User: The target is a nitroreductase from Actinomycetota.

Target sequence: MGSSKHPNATPETPMLIPGKVEDFLNKYFAPFANASAKKMPFFSVVKHVGRTSGKAYETPVSSFQKGNVLAIGLVHGKTNWAKNVLAAGEADVKLPKGKVVHITNPRIVPVRSNAPELPRQAQAMLKRSAVFAADIV

Starting minibinder: MEEFWRLMLPHAYRVRRKIRRAIVAAGGNDPELDELLRLANQTIAMFKRILRNPRLQRTPAPEGIGQ

Predicted starting complex, target first:
């Protein structure tokens, strides 16, 4: 159960971590965690732009793929990277082996949805979280 | 995945040590620092659970952090 008062939590996109712990992680861990993840070969990197500022950002994520569908579990709720990609309607994603793909049709698959088109790992995550999904072109 | 989590726990101890030093410097009368210490301890406990349970290590911790 995520905090219902946190801006990243909604009934359809819950946070799995208490909001105060999430905010603490964002302040004291995000720079170190993101830098560490970028050095490792098993994370994807979502390239996105701020929906107000227009500033470019890169966020390491764990992604799963089935056919042309790319899926990312939303353990932290509807975070800024997800909101940015939804607003833009598209993004580039650097996959673990370095190939850059372009994604379109970004969408939130709500928690507990039945979504057989998603990768098996993402379907399992839907039991407790929402999933960000998009199509690789 | 274990490599990522093996970096997070020592960092959490470093963050907690900084908070403890700030508490000493403030004379122990800062409720905001007390709350930060509590959150640091919760974070350490969470990372310990992740390291002890390989299934939890597959959960992508950095997605969305700080964005």
């Amino acid at each position: 159960m995520g905090s219902s008062k946190h801006p990243n939590a909604t009934p359809e996109t819950p946070m799995l971590i208490p909001g105060k712990v999430e905010d603490f992680l964002n302040k004291y861990f995000a720079p170190f965690a993101n830098a560490s993840a970028k050095k490792m070969p098993f994370f994807s990197v979502v390239k996105h732009v701020g929906r107000t500022s227009g500033k470019a950002y890169e966020t390491p994520v764990s992604s799963f793929q089935k056919g042309n569908v790319l899926a990312i579990g939303l353990v932290h709720g509807k975070t800024n990277w997800a909101k940015n990609v939804l607003a833009a309607g598209e993004a580039d994603v650097k996959l673990p082996k370095g190939k850059v793909v372009h994604i379109t049709n970004p969408r939130i698959v709500p928690v507990r949805s039945n979504a057989p088109e998603l990768p098996r790992q993402a379907q399992a995550m839907l039991k407790r979280s929402a999933v960000f999904a998009a199509d690789i072109v | 995945m274990e490599e990522f989590w093996r970096l997070m726990l020592p960092h959490a101890y470093r963050v907690r040590r900084k908070i403890r030093r700030a508490i000493v410097a403030a004379g122990g009368n800062d409720p905001e620092l007390d709350e930060l210490l509590r959150l640091a301890n919760q974070t350490i406990a969470m990372f310990k659970r992740i390291l002890r349970n390989p299934r939890l290590q597959r959960t992508p911790a950095p997605e969305g952090i700080g964005q």

Reply: Every structure and every effect on binding discussed here is computed, not measured.

User: What happens if the first step makes the binder replacements M1F, A12Y, G64H and I65S?

Reply: Binder M1 rests on target F42 and F43, A12 meets F29, G64 grazes N26 and T59, and I65 contacts L25 and N34. The set is expected to reduce affinity sharply, so the starting design remains the template for further changes. No reliable pose emerges. Tyrosine may be too large for the space against target F29, though no replacement is isolated.

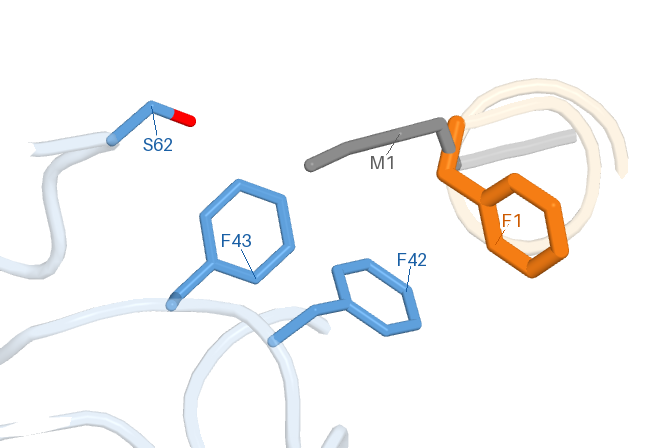
M1F overlaid on the earlier pose near target F42, F43 and S62, with the old side chain gray, the new one orange and target residues blue. These views use one predicted model apiece and draw its polar contacts as dashes; the discussion ignores those that don't recur across predictions.

User: How about M8W, L36M and P60Y?

Reply: Binder M8 touches target F32 and A33, L36 touches F24 and Y28, and P60 touches S62 and M125. These replacements are expected to reduce affinity, and the template stays. W8 adds target F29, Y60 shifts to L16, I17 and V75, and M36 loses F24. That loss, or tryptophan's bulk, may outweigh the gains.

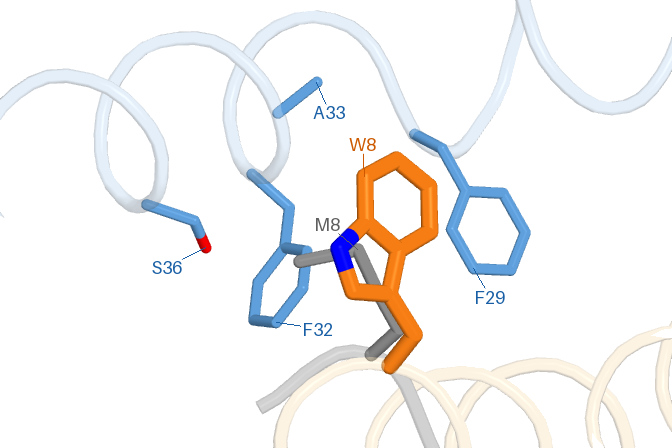
M8W beside target F29, F32, A33 and S36.

User: And A12I, L36F and E63A?

Reply: Binder A12 and L36 face the target's aromatic patch of F24, Y28 and F29, while E63 lies on H76. The combination is expected to reduce affinity greatly and is dropped. The binder cannot be placed with confidence, but crowding at position 12 is again plausible.

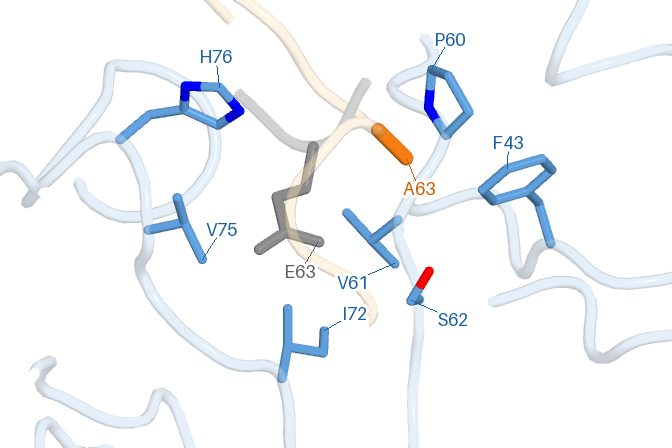
E63A with target V61, V75, H76 and their neighbours.

User: What do L7F, R14W and V15Y do?

Reply: Binder L7 contacts target F32 and M40, R14 skims F32, and V15 sits against Y28 and F29. Much reduced affinity is expected, so none is kept. There is no dependable pose to inspect, though added rings may keep the first helix from settling against the target.

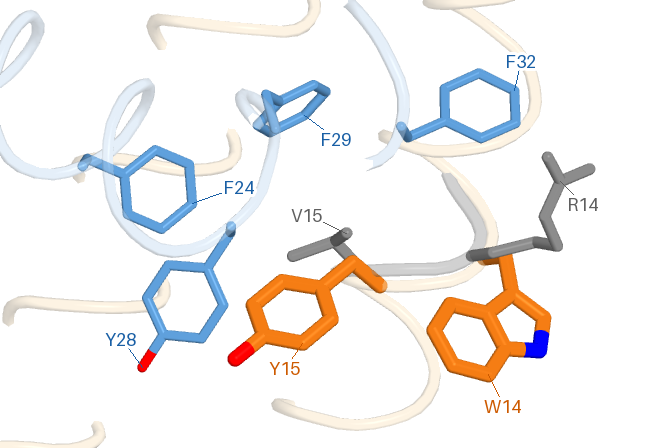
V15Y and R14W overlaid on the earlier pose, near target F24, Y28, F29 and F32.

User: What about F4Y, L36I and Q42Y?

Reply: Binder F4 nestles among target A33, A37, M40 and F43, L36 meets F24 and Y28, and Q42 meets V21. Predicted affinity is about the same, and the template stands. Y4 and I36 keep those partners, while Y42 adds target P18. The first two replacements probably preserve the fit through similar shapes.

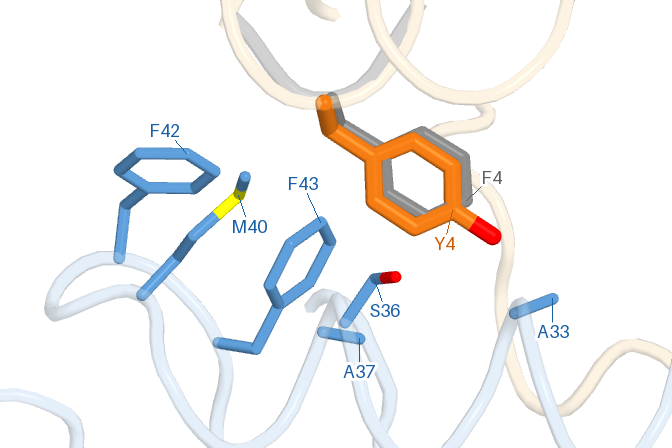
F4Y among target A33, A37, M40 and F43.

User: Suppose the step is E3L, T59V, P60R and I65F?

Reply: Binder E3 touches target M40, T59 has no steady partner, P60 touches S62 and M125, and I65 contacts L25 and N34. This is expected to leave affinity roughly unchanged and is not adopted. L3 keeps target M40, V59 reaches M125, R60 moves to L16, and F65 spreads over L25, F29, A30, A33 and H76. The contacts do not explain why the extra packing brings no gain.

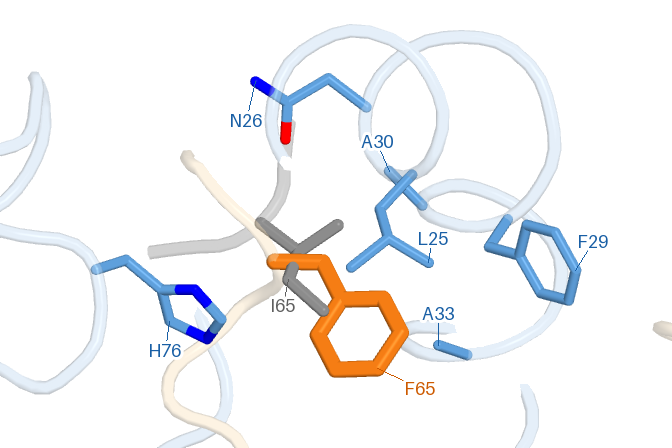
I65F with target L25, F29, A30, A33 and H76.

User: How do L36R, R55F and P60S fare?

Reply: Binder L36 lies on target F24 and Y28, R55 has no lasting contact, and P60 lies on S62 and M125. Together they are expected to enhance affinity, and this becomes the template. R36 packs against and hydrogen bonds to target Y28, despite the like charge of nearby K27. F55 finds target A124, while S60 only brushes H76. The new bond and nonpolar contact may both help.

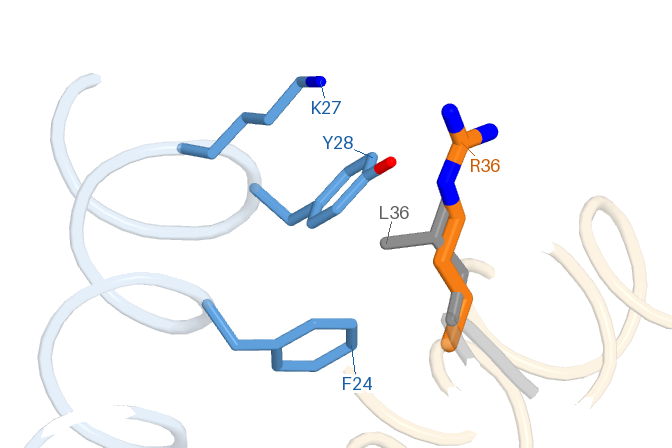
L36R near target F24, K27 and Y28.

User: What follows from M46V and T59W?

Reply: In this template, binder M46 reaches target I17 and L25, and T59 reaches F64 and M125. The pair is expected to reduce affinity and is set aside. V46 loses both partners, probably being too short, and W59 retains only target M125.

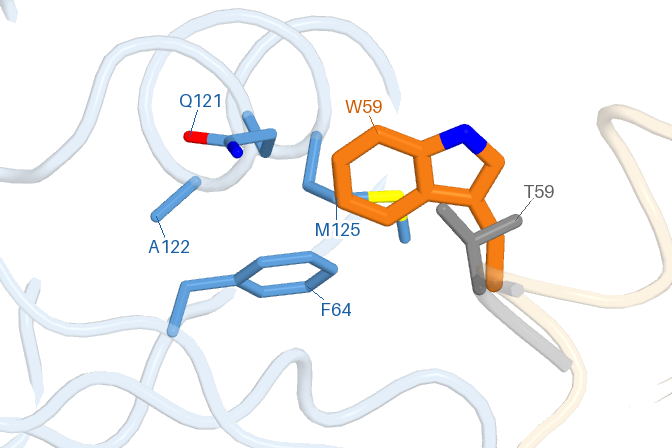
T59W beside target F64, Q121, A122 and M125.

User: And S60Y with G66S?

Reply: Binder S60 and G66 make only glancing contact, with target H76 and N34 respectively. This step is expected to enhance affinity, so both replacements enter the template. Y60 covers target L16, I17 and V75, and the binder's A61 backbone regains a hydrogen bond to target H76. S66 has no stable partner, so the ring on that nonpolar patch is the likelier cause. The second step had the same tyrosine contacts, suggesting its companions caused that predicted loss.

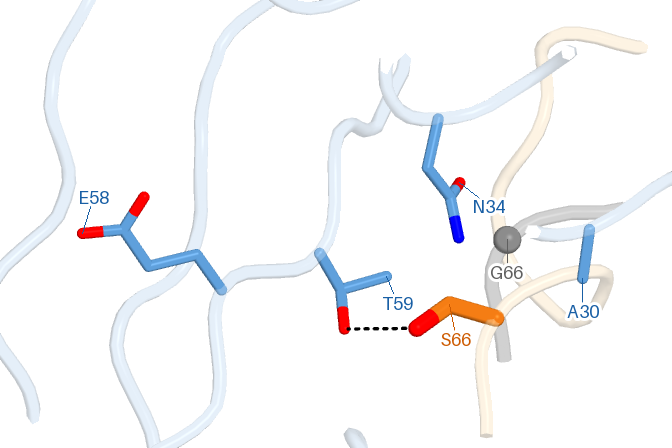
G66S near target A30, N34, E58 and T59.

User: What about L7I and L39D?

Reply: Binder L7 touches target F32 and M40, while L39 spans K20, V21 and F24. Reduced affinity is expected, leaving the template as it is. I7 keeps only target F32, and D39 only F24. A short, charged aspartate probably covers this largely nonpolar surface poorly.

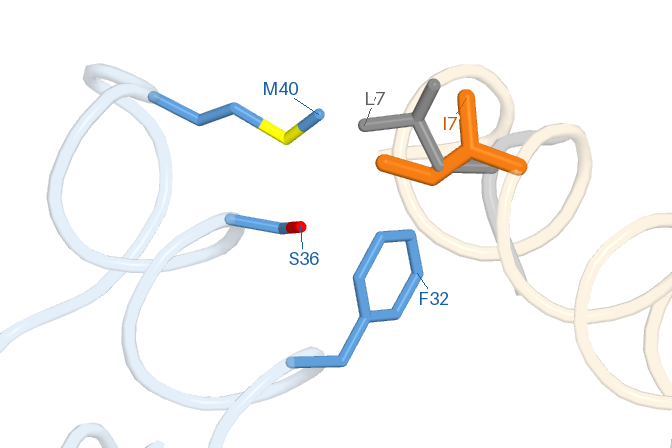
L7I with target F32, S36 and M40.

User: What if the replacements are F4I, A12L and L39K?

Reply: Binder F4 sits by target A33, S36, A37, M40 and F43, A12 faces F29, and L39 covers K20, V21 and F24. They are expected to reduce affinity severely and are discarded, with no trustworthy pose. Tyrosine, isoleucine and leucine at position 12 all accompany this result, suggesting little room there, although each comes with other changes.

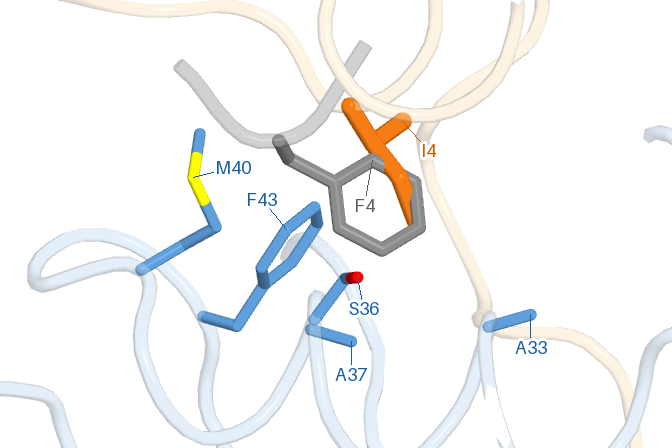
F4I near target A33, S36, A37, M40 and F43.

User: How about R36N, A40S, F55L and A61S?

Reply: Binder R36 hydrogen bonds to target Y28, A40 touches F24, F55 touches A124, and A61 rests on F43 and S62 while bonding to H76. The set is expected to reduce affinity, so the template holds. The bonds to target Y28 and H76 and the F24 contact survive, but L55 misses A124, S61 loses its packing, and binder R58 loses a hydrogen bond to target S62. These losses may add up.

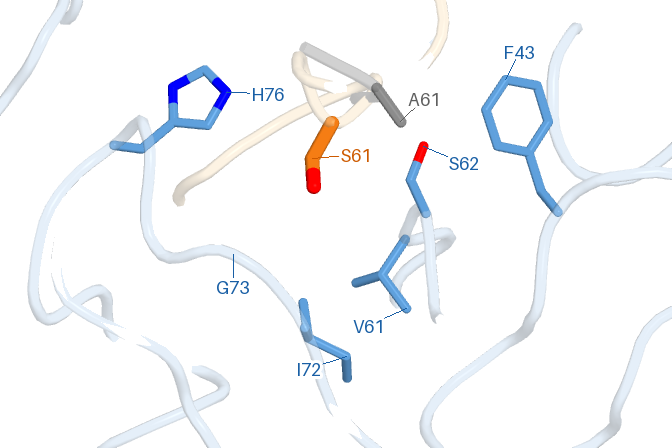
A61S among target F43, V61, S62 and H76.

User: What comes of R36W, Y60I and P62F?

Reply: Binder R36 bonds to target Y28, Y60 covers L16, I17 and V75, and P62 sits on the target's F43 and P60. Strongly reduced affinity is expected, and nothing carries forward. W36 meets target F24 and Y28 without the hydrogen bond, I60 hardly reaches the target, and F62 moves to L25, F29 and A33. Binder R58 also loses its bonds to target S62 and S63, so the tail seems to rearrange unfavorably.

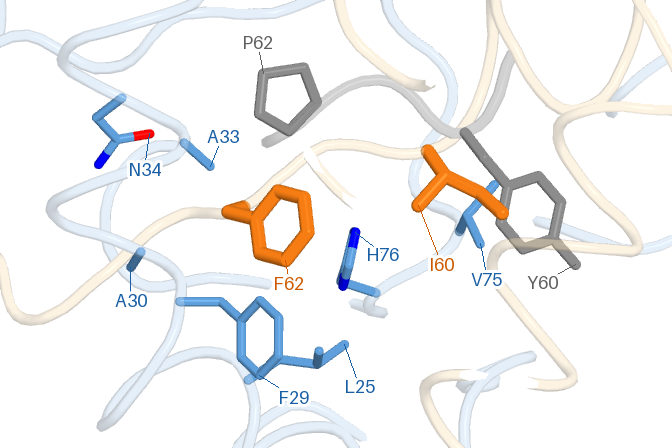
P62F and Y60I with target L25, F29, A33, V75 and H76.

User: And E3L, H11R, I65L and S66Q?

Reply: Binder E3 grazes target M40 and F42, while H11 bonds to the Y28 backbone and lies against F29 and F32. I65 touches target A30, and S66 has no steady partner. Affinity is expected to stay about level, and the template is retained. R11 reproduces histidine's contacts, L3 meets target M40, L65 adds L25, and Q66 hydrogen bonds to N26 and T59. Losing the bond from binder R36 to target Y28 may offset these gains.

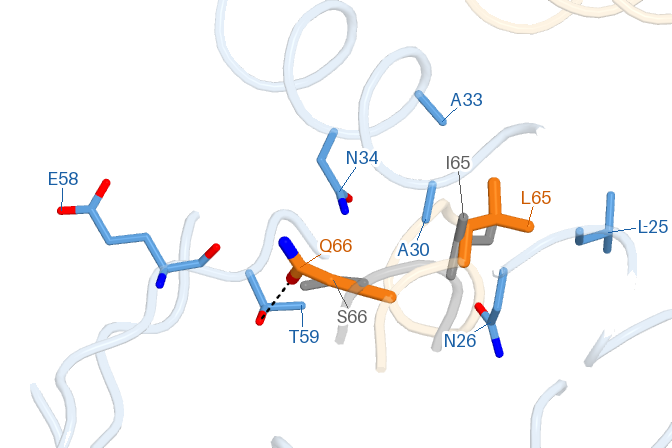
I65L and S66Q near target L25, N26, A30, N34 and T59.

User: What does L7I do alongside R14W?

Reply: Binder L7 rests on target F32 and M40, and R14 just brushes F32. Little change in affinity is predicted, so neither is kept. I7 makes only faint contacts and W14 no steady ones. This tolerance points toward L39D in the earlier loss involving L7I, and toward L7F or V15Y in the one involving R14W.

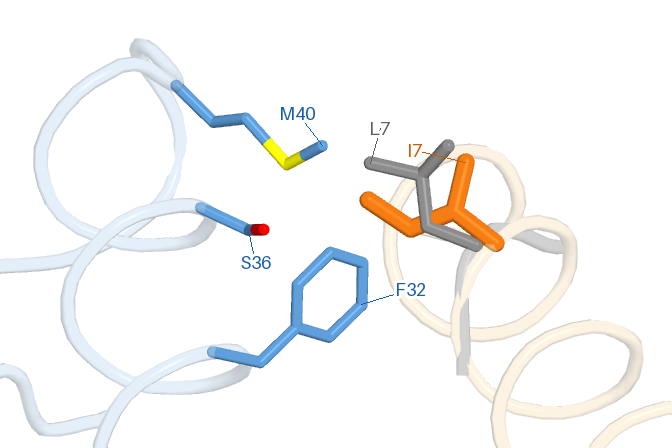
L7I beside target F32, S36 and M40.

User: What about P10D, R38D, M46L and I65F?

Reply: Binder P10 and R38 lack steady contacts, M46 touches target I17, and I65 touches A30. These replacements are expected to enhance affinity and form the new template. L46 keeps target I17, F65 contacts L25, A30, A33 and H76, and neither aspartate finds a partner. The ring's broader packing may help, but I65F also appears in a neutral step, so context or the more negative overall charge may matter.

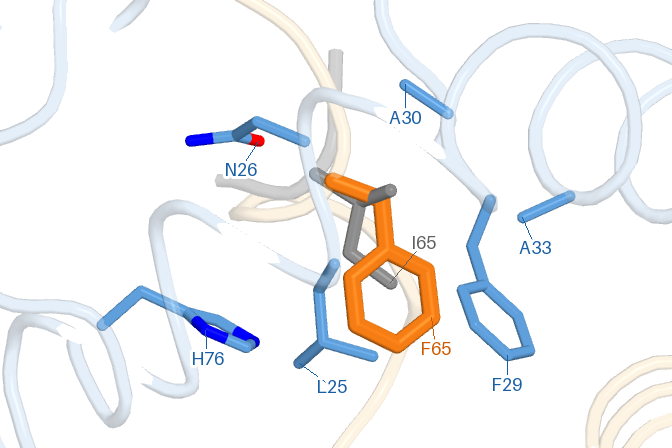
I65F among target L25, A30, A33 and H76.

User: And R36L with G64D?

Reply: Binder R36 lies against target F24 and Y28 and hydrogen bonds to Y28, while G64 skims E22, N26, H76 and T79. The pair is expected to reduce affinity and is not adopted. L36 keeps the packing without the bond, and D64 bonds to target T59 and touches W81. The cost may lie in the missing Y28 bond or in losing glycine's flexibility.

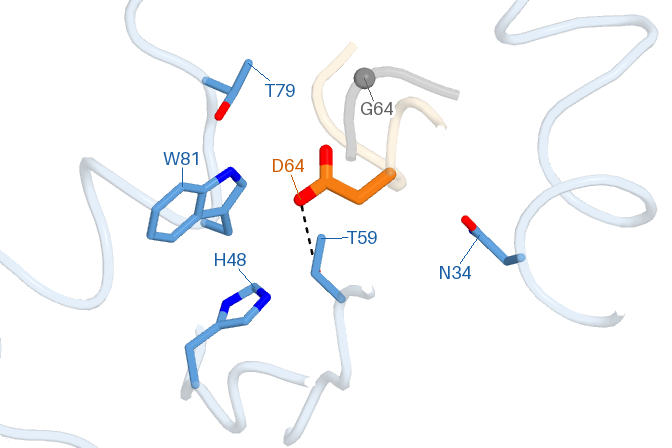
G64D near target N34, T59, T79 and W81, with the old binder overlaid on the new pose.

User: Which design comes out best overall?

Reply: The current template, carrying P10D, L36R, R38D, M46L, R55F, P60Y, I65F and G66S. Together these are expected to enhance affinity greatly over the start, with a confidently modelled interface.

Its sequence: MEEFWRLMLDHAYRVRRKIRRAIVAAGGNDPELDERLDLANQTIALFKRILRNPFLQRTYAPEGFSQ

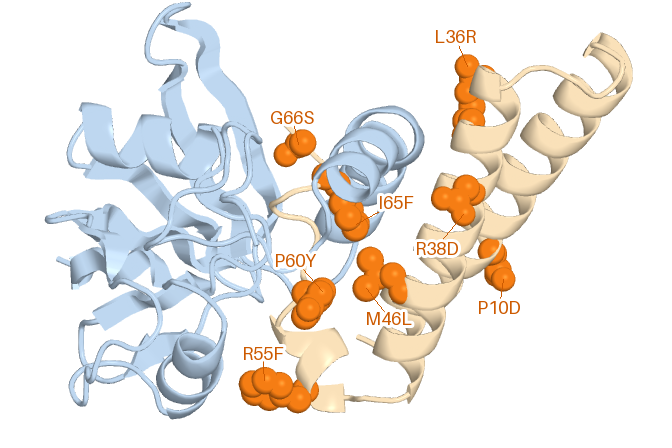
The final complex, with the target pale blue, the binder pale orange and side chains that differ from the start as orange spheres.

User: What does this target want from a binder?

Reply: The predictions favor close, mostly nonpolar packing on target F24, Y28, F29 and F32, supplied by binder M8, H11, A12, V15, L39, T43 and F47. They favor an aromatic ring at binder position 4, beside target M40 and F43, and arginine at 36, which can both pack against and hydrogen bond to target Y28.

Further along, they favor leucine or methionine at 46 to reach target I17, and rings at 55, 60 and 65 for the patches around target A124, V75 and L25 respectively. Binder R58, A61 and E63 add hydrogen bonds to target S62, S63, H76, T79 and W81.

They disfavor enlarging binder A12, adding rings at 7 and 15 together, putting charge at 39, or disturbing Y60 and P62 together. Since every step combines replacements, these preferences for individual positions remain inferences.